# Substitutions in a nanobody against a DUF3775 protein

The target was a DUF3775 domain-containing protein from Gammaproteobacteria.

Target sequence: MLNVSGETVCRLVELAQAFQARDTVVMPEDAGNPIDDPAGAETLTEPAAGEEDSSVAEFRTVIEDLEPDQQTEVVALMWLGRGDFQEEEWEEALRLARDEWTPDTADFLLGHPLLSEYLVEGLAVFGVQCDL

Starting nanobody, numbered sequentially along the chain: ELQLVESGGGLVQAGGSLTVSCAASGFKVSEVIMGWSRQAPGKERELVAAIDHRGTLWYADTVKGRFTISRDNAKNTLYLQMNSLKPEDTAMYYCAKLVDGPRGLVGYWGQGTQVTVSG

Predicted structure:
């Protein structure tokens, strides 16, 4: 079903949990929601350290090492776990993710403060549980 | 099954007003991002207004102050009130169920309703 391995997505979950924990002082009221900032400029704002996070850098590297069709699967998993699509709509979500793919997929994913939760829920649809 | 049916388009004189509607089924308009896009002949589709599940509103600069997006949750219907219409507003107007994507908001569109502004 998935071209991206469950192990790879679980690694992404682990990395996301690490950099999301550093942003716990920021109230994540869907800060990555594009309607609040439709220009898509939302990033990890107001981090406690203000420095580049090694978890963020590694997350970006893992995503960038994936083939584009695997990157689109990660995006569709996030949408599925967030509830934008039901599990019966997986093929529709994947088709949309493919149509909208860009080389900036990592930056797009990093703009979602609840990313790890969404990916965990998306993976559960495929019977994948991460040992975190 | 997801359906979006636009209506209310027509011919209107410059400076006039028009309201277009979108009847949605298969989902609740209150629980997702909804929007209105338009496509003029020979141009790319352009998002002009959006409303999210929290009621947060967004408008393109070209329509800000003239267009108003709203929804009626009881009728599961989305509206676009267009005032002070200009010939540049002539386009096919599409209702959309939206999700955030890497290139911005993307989603599913209806068949559209034509708005033509003369003058």
């Amino acid at each position: 079903m998935l071209n991206v391995s469950g192990e790879t997505v679980c690694r992404l979950v682990e990395l996301a949990q690490a950099f999301q924990a550093r942003d716990t002082v920021v109230m994540p009221e869907d800060a990555g929601n594009p309607i609040d900032d439709p220009a898509g400029a939302e990033t990890l704002t107001e981090p406690a350290a203000g420095e580049e996070d090694s978890s963020v850098a590694e997350f970006r590297t893992v995503i960038e090492d994936l083939e584009p069709d695997q990157q689109t699967e990660v995006v569709a998993l996030m949408w599925l776990g967030r509830g934008d699509f039901q599990e019966e709509e997986w093929e529709e979500a994947l088709r949309l993710a493919r149509d909208e793919w860009t080389p900036d997929t990592a930056d797009f994913l990093l703009g979602h403060p609840l990313l790890s939760e969404y990916l965990v829920e998306g993976l559960a649809v495929f019977g994948v549980q991460c040992d975190l | 099954e997801l359906q979006l049916v636009e209506s209310g388009g027509g011919l209107v004189q410059a400076g006039g007003s028009l309201t277009v509607s979108c009847a949605a089924s298969g989902f609740k308009v209150s629980e997702v991002i909804m929007g209105w896009s338009r496509q003029a002949p020979g141009k790319e589709r352009e998002l002009v207004a959006a409303i999210d599940h929290r009621g947060t509103l967004w408008y393109a600069d070209t329509v800000k102050g003239r267009f108003t997006i709203s929804r009626d949750n009881a009728k599961n219907t989305l509206y676009l009130q267009m005032n002070s219409l200009k010939p540049e507003d002539t386009a096919m107007y599409y209702c959309a169920k939206l999700v955030d994507g890497p290139r911005g908001l993307v989603g599913y569109w209806g068949q559209g309703t034509q708005v033509t502004v003369s003058g």

Every structure and binding outcome here came from computation, not measurement.

1. Leu105→Gln changed a binder CDR3 residue that only grazed target Pro34. The predicted outcome was a loss of binding, and the starting design remained the current lead. The mutant could not be placed reliably on the target, so its contacts offered no explanation.

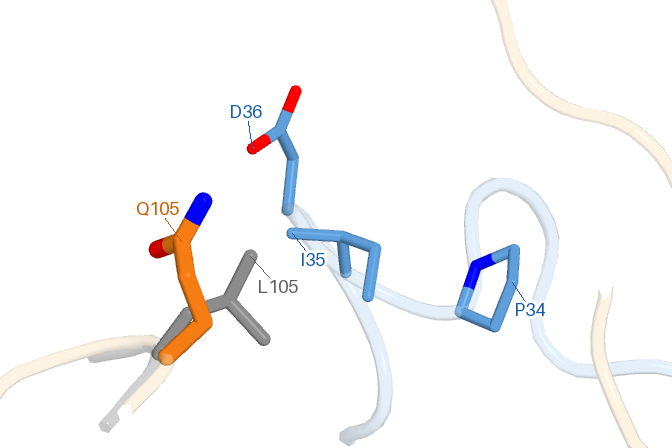
Leu105→Gln near target Pro34, Ile35 and Asp36, with the old side chain gray, the new one orange and target residues blue. Throughout, dashed lines are the polar contacts of just the one model drawn; the description keeps to bonds found in a majority of the models.

2. Lys28→Pro replaced a CDR1 lysine that had no stable contact with the target. In this mutant the modelled interaction was strengthened, and it became the current lead. The proline only brushed target Gln86, so its rigid ring may have helped mainly by restraining the loop.

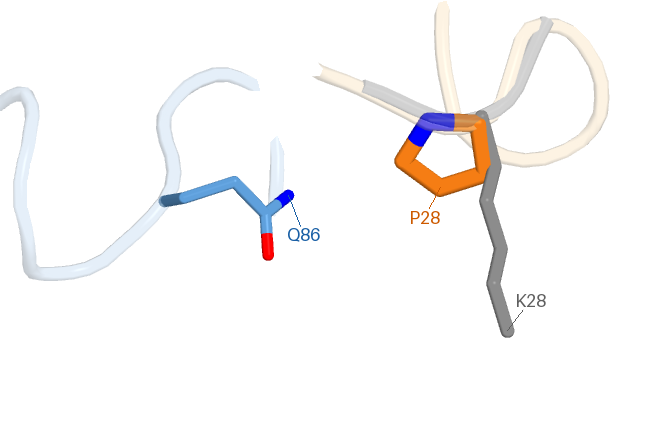
Lys28→Pro beside target Gln86, with the old binder overlaid on the new pose.

3. Lys97→Gln/Pro102→Tyr altered CDR3, where the lysine had formed a hydrogen bond to the backbone of target Asp84 and a salt bridge with target Glu89, and the proline had rested against target Phe108. With this pair, predicted binding weakened sharply. No dependable pose emerged, and either the lost charge or the bulky tyrosine could have been responsible.

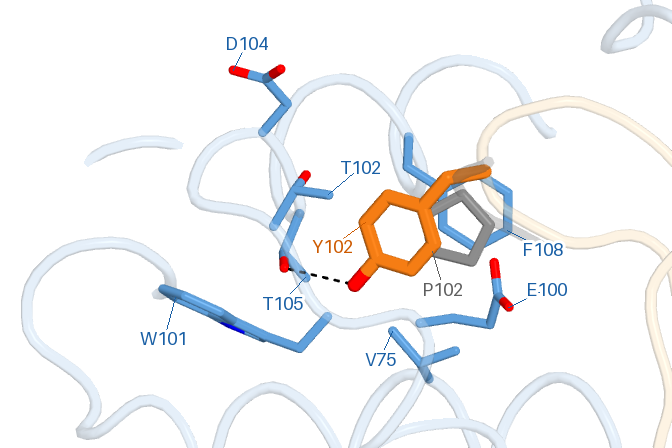
Pro102→Tyr among target residues including Glu100, Thr102 and Phe108.

4. Pro102→Val changed only the proline that lay against target Phe108. When it was applied, computed binding fell steeply. The mutant had no trustworthy pose, but the result suggested that proline supplied a loop shape or close fit that another small hydrophobic residue could not.

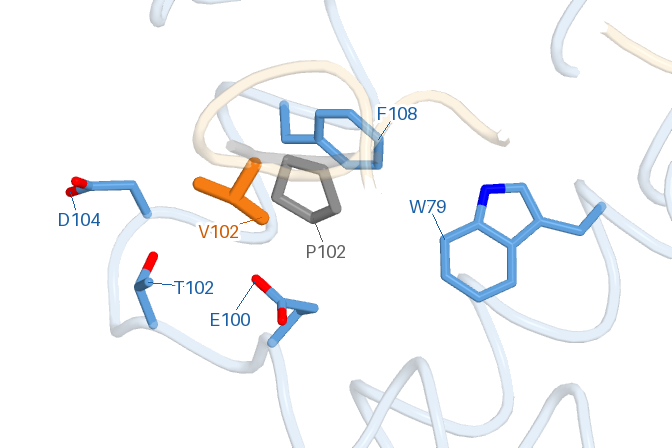
Pro102→Val with target residues including Trp79, Thr102 and Phe108.

5. Arg54→Asp reversed the charge of a CDR2 residue with no consistent target contact. The outcome was no real change in predicted binding, and the current lead was kept. Aspartate found no partner either, which probably explained why so drastic a swap mattered so little.

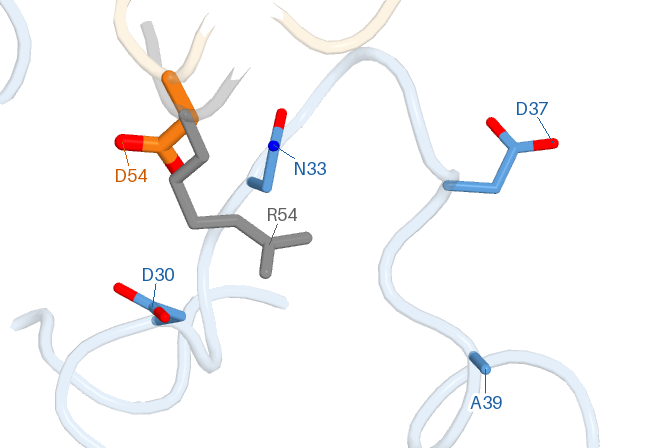
Arg54→Asp with target Asp30, Asn33, Asp37 and Ala39.

6. Val99→Leu enlarged a CDR3 side chain nestled against target Trp79, Asp84, Phe85 and Leu96. In this mutant the predicted interaction was greatly weakened. Its position on the target was uncertain, but since leucine is also hydrophobic, size or branching was the likely problem.

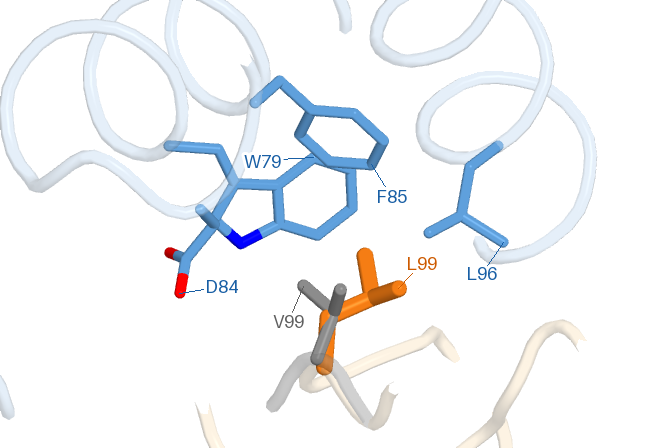
Val99→Leu overlaid on the earlier pose, with target Trp79, Asp84, Phe85 and Leu96.

7. His53→Phe replaced a CDR2 histidine that made no lasting target contact. With this substitution, modelled binding weakened. Phenylalanine also lacked a partner, while binder Tyr108 gained packing against target Glu92, so the contacts did not explain the loss.

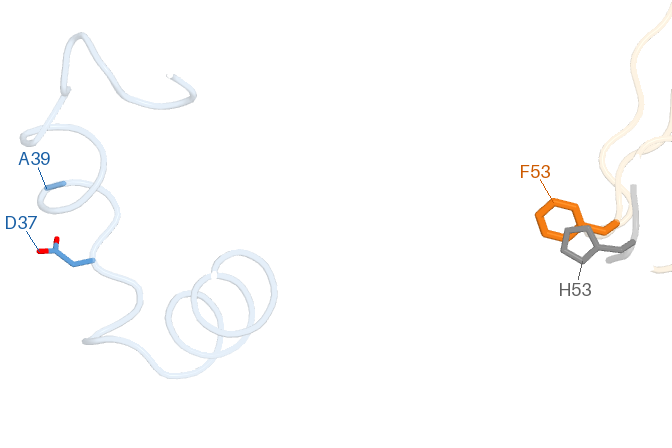
His53→Phe with target Asp37 and Ala39.

8. Gly101→Thr added a side chain where CDR3 had only skimmed target Trp79 and Phe108. When it was applied, predicted binding rose greatly, and the mutant became the current lead. Threonine packed against target Trp79, Leu96 and Glu100 and hydrogen-bonded to that glutamate, apparently filling a gap suited to both its methyl and its hydroxyl. The binder shifted, and its Tyr108 gained a hydrogen bond to target Glu92. Meanwhile, binder Ala50 left target Ile35, binder Val99 left target Asp84, and binder Lys97 lost its salt bridge.

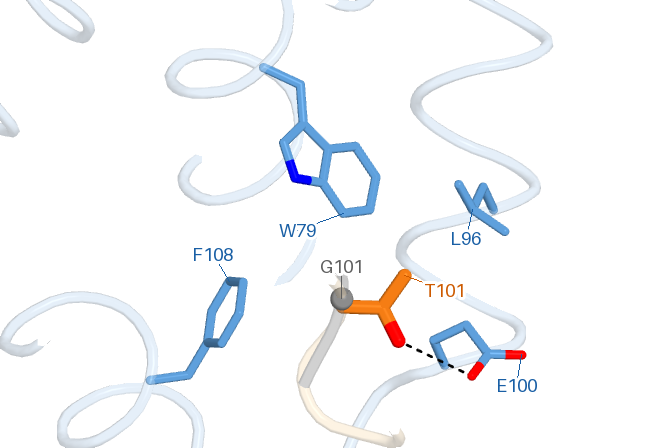
Gly101→Thr with target Trp79, Leu96, Glu100 and Phe108.

9. Lys97→Gly/Asp100→Lys changed two charged CDR3 residues. The lysine had bonded to the backbone of target Asp84. The aspartate, though close to that like-charged residue, had made a salt bridge with target Arg82, packed against target Phe108, and formed a hydrogen bond with target His112 and a backbone one with target Trp79. The predicted outcome was a large loss of binding. No reliable pose was obtained, leaving the removal of Lys97 and repulsion from target Arg82 as possible causes.

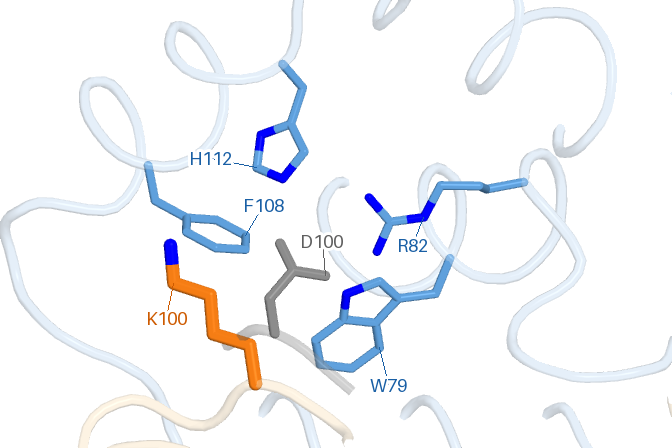
Asp100→Lys overlaid on the earlier pose, with target Trp79, Arg82, Phe108 and His112.

10. Met34→Arg changed a CDR1 residue with no regular partner on the target. In this mutant the computed interaction was much weakened. Arginine made no stable contact either, and binder Tyr108 lost its hydrogen bond to target Glu92. This methionine usually points into a nanobody's core, so a buried charge may have disturbed the fold beneath the loops.

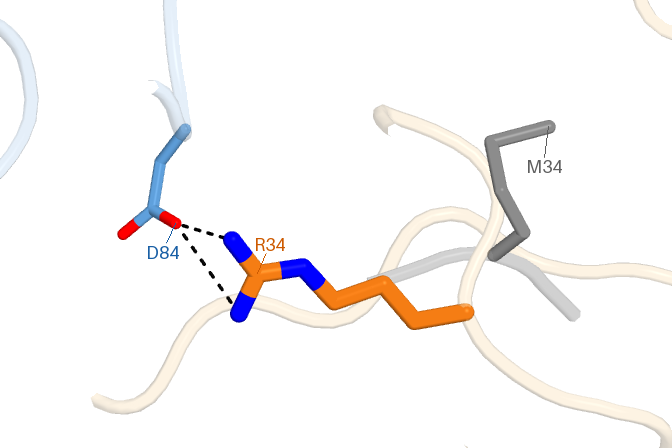
Met34→Arg with target Asp84.

11. Tyr108→Ile replaced the CDR3 ring that lay against target Phe85 and Glu92 and hydrogen-bonded to the latter. With isoleucine, predicted binding weakened. The shorter side chain, lacking a hydroxyl, no longer engaged the target. The pose moved, bringing binder Ile33 and Asp52 against target Ile35 and binder Trp58 against target Pro34, but this apparently did not compensate.

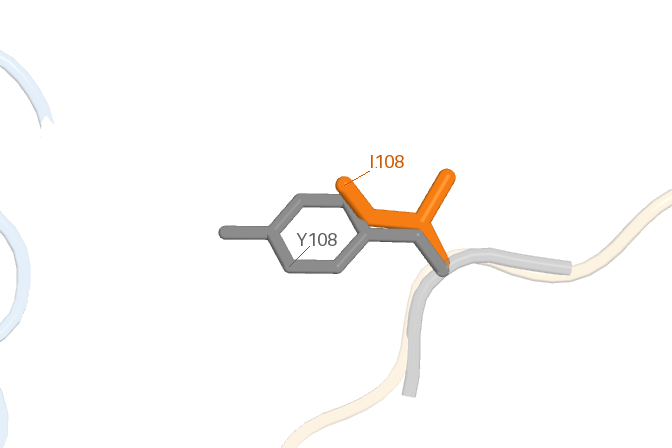
Tyr108→Ile, with the old binder overlaid on the new pose and no target residue near enough to draw.

12. Val99→Ser put a small polar residue in place of the valine packed against target Trp79, Phe85 and Leu96. When it was applied, modelled binding dropped sharply. Serine instead hydrogen-bonded to target Asp84, probably a poor exchange for hydrophobic burial. In the shifted pose, binder Val106 lost its packing against target Glu100, and binder Tyr108 its bond to target Glu92.

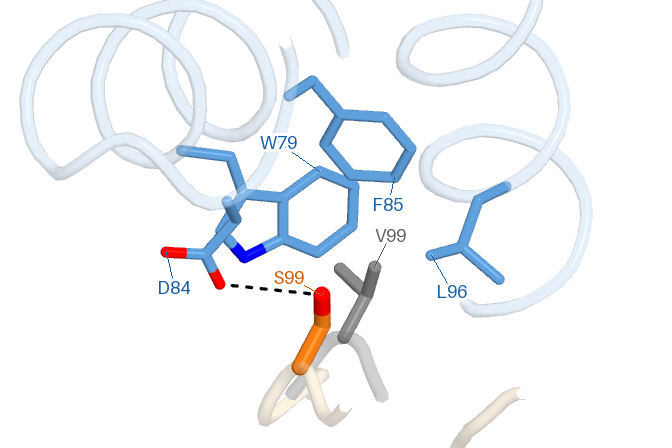
Val99→Ser with target Trp79, Asp84, Phe85 and Leu96.

13. Val99→Asn/Val106→Arg changed the same valine and another in CDR3 that touched target Leu96 and Glu100. The outcome was a large loss of predicted binding. Arginine formed a salt bridge with target Glu100, but asparagine kept only the contact with target Leu96. As the pose moved, binder Pro102 left target Thr102 and binder Tyr108 lost its hydrogen bond. Poorer packing at position 99 would fit the earlier mutants, although the arginine was not tested alone.

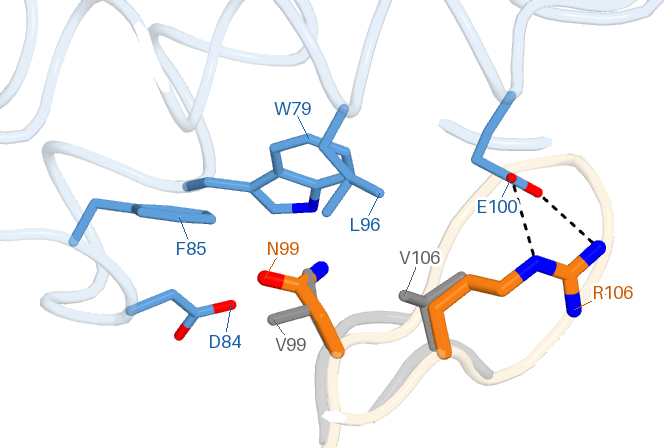
Val99→Asn/Val106→Arg with target Trp79, Asp84, Phe85, Leu96 and Glu100.

14. Pro102→Gly/Tyr108→Asp replaced the proline resting on target Glu100, Thr102 and Phe108 and the tyrosine engaging target Phe85 and Glu92. In this mutant the modelled interaction was severely weakened. Glycine just grazed target Phe108, and aspartate had no stable partner. The binder shifted, and its Asp100 lost the bonds to target Trp79 and Arg82. Lost packing and a looser loop probably outweighed new salt bridges from binder Lys97 and Arg103 to target Glu89 and Glu100, respectively.

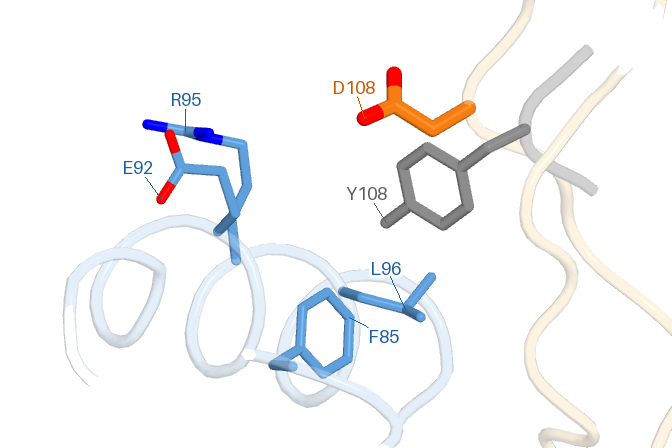
Tyr108→Asp with target Phe85, Glu92, Arg95 and Leu96.

15. Glu31→Thr/Asp100→Leu removed a CDR1 glutamate that brushed target Arg82 and the CDR3 aspartate that engaged target Trp79, Arg82, Phe108 and His112. With this pair, predicted binding improved, and the mutant became the current lead. In an adjusted pose, threonine hydrogen-bonded to the backbone of target Gly83, while leucine packed against target Pro38 and kept the backbone bond to target Trp79. These contacts, or less repulsion from target Asp84, may have repaid the lost salt bridge, but neither substitution could be credited alone.

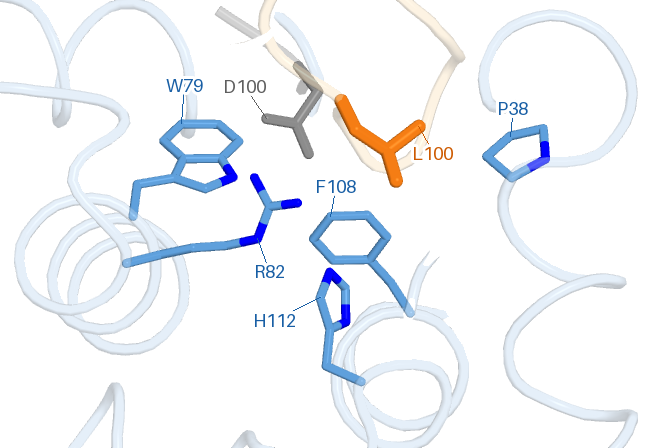
Asp100→Leu with target Pro38, Trp79, Arg82, Phe108 and His112.

16. Trp58→Ser/Leu100→Asp shrank a CDR2 tryptophan lying along target Asn33 to Asp36 and restored aspartate where leucine had touched target Pro38. When both were applied, computed binding stayed about flat, and the current lead was retained. Serine touched target Ile35, and aspartate recovered its former contacts. Binder His53 and Leu105 gained packing against target Arg82 and Pro38, respectively, while binder Tyr108 lost its packing, so gains and losses may have cancelled.

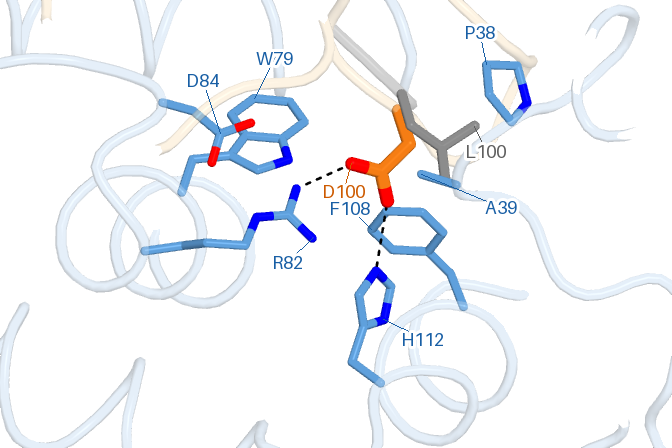
Leu100→Asp with target residues including Trp79, Arg82, Asp84 and His112.

17. Arg54→Gly/Trp58→Ser paired the same tryptophan substitution with removal of the CDR2 arginine, which by then packed against target Glu29 and formed a salt bridge with target Asp30. The predicted outcome was a gain in binding, making this the current lead. Glycine had no stable contact, while serine hydrogen-bonded to target Asn33 and touched target Ile35. Binder His53 gained packing against target Arg82 and a hydrogen bond to target Asp84. Together, the smaller residues may have let CDR2 settle more favorably.

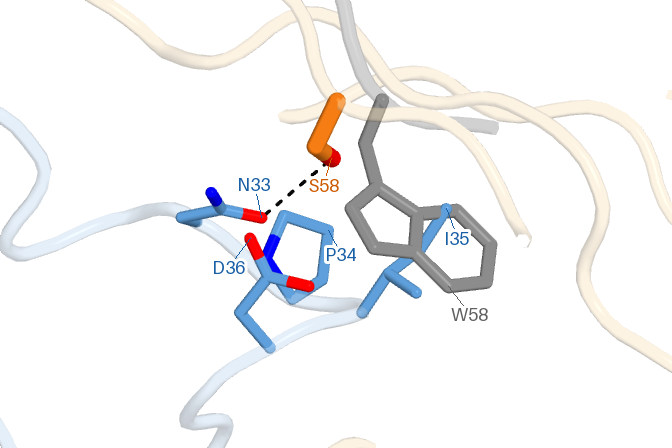
Trp58→Ser with target Asn33, Pro34, Ile35 and Asp36.

18. Asp52→His/Lys97→Ile changed a CDR2 aspartate that then had no consistent target contact and the CDR3 lysine bonded to the backbone of target Asp84. In this mutant the predicted interaction was greatly weakened, and no pose could be assigned with confidence. Every mutant lacking Lys97 fared badly, hinting that its bond mattered, but each carried a second substitution.

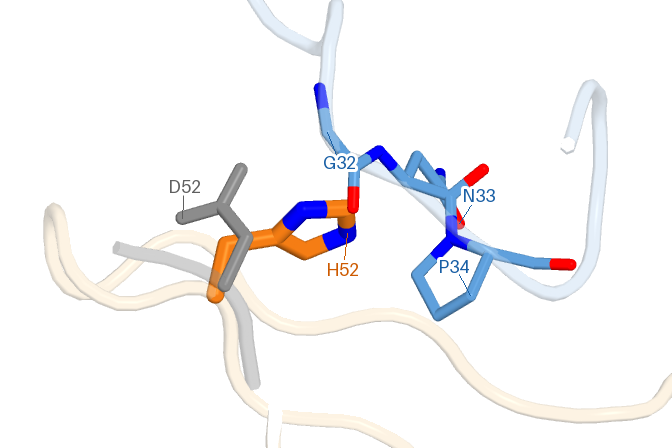
Asp52→His overlaid on the earlier pose, with target Gly32, Asn33 and Pro34.

The best design overall was mutant 17, which was predicted to bind far better than the start. It carried Lys28→Pro/Glu31→Thr/Arg54→Gly/Trp58→Ser/Asp100→Leu/Gly101→Thr.

Final sequence: ELQLVESGGGLVQAGGSLTVSCAASGFPVSTVIMGWSRQAPGKERELVAAIDHGGTLSYADTVKGRFTISRDNAKNTLYLQMNSLKPEDTAMYYCAKLVLTPRGLVGYWGQGTQVTVSG

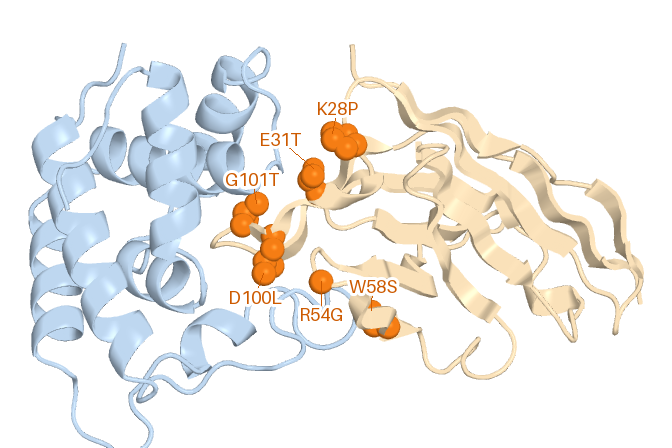
The final complex, with the target pale blue, the binder pale orange and side chains that differ from the start as orange spheres.

The predictions favored a CDR3 closely fitted to the target's hydrophobic Trp79, Phe85, Leu96 and Phe108. On the binder, that meant compact, branched Val99, rigid Pro102, and Thr101 and Tyr108, which combined packing with hydrogen bonds to target glutamates. Binder Lys97, Arg103 and Val106 added contacts, though their separate contributions were untested, and position 100 accommodated either leucine or aspartate. Around this core, the favored binder had Pro28, small polar Thr31 and Ser58, Gly54, and a His53 able to hydrogen-bond to target Arg82 and Asp84.

The predictions disfavored a larger or polar residue at binder position 99, replacement of Pro102 or Tyr108, arginine at 34, phenylalanine at 53 and glutamine at 105. New salt bridges did not rescue mutants that had lost central packing, so the modelled target appeared to reward a snug fit and well-placed hydrogen bonds more than added charge pairs.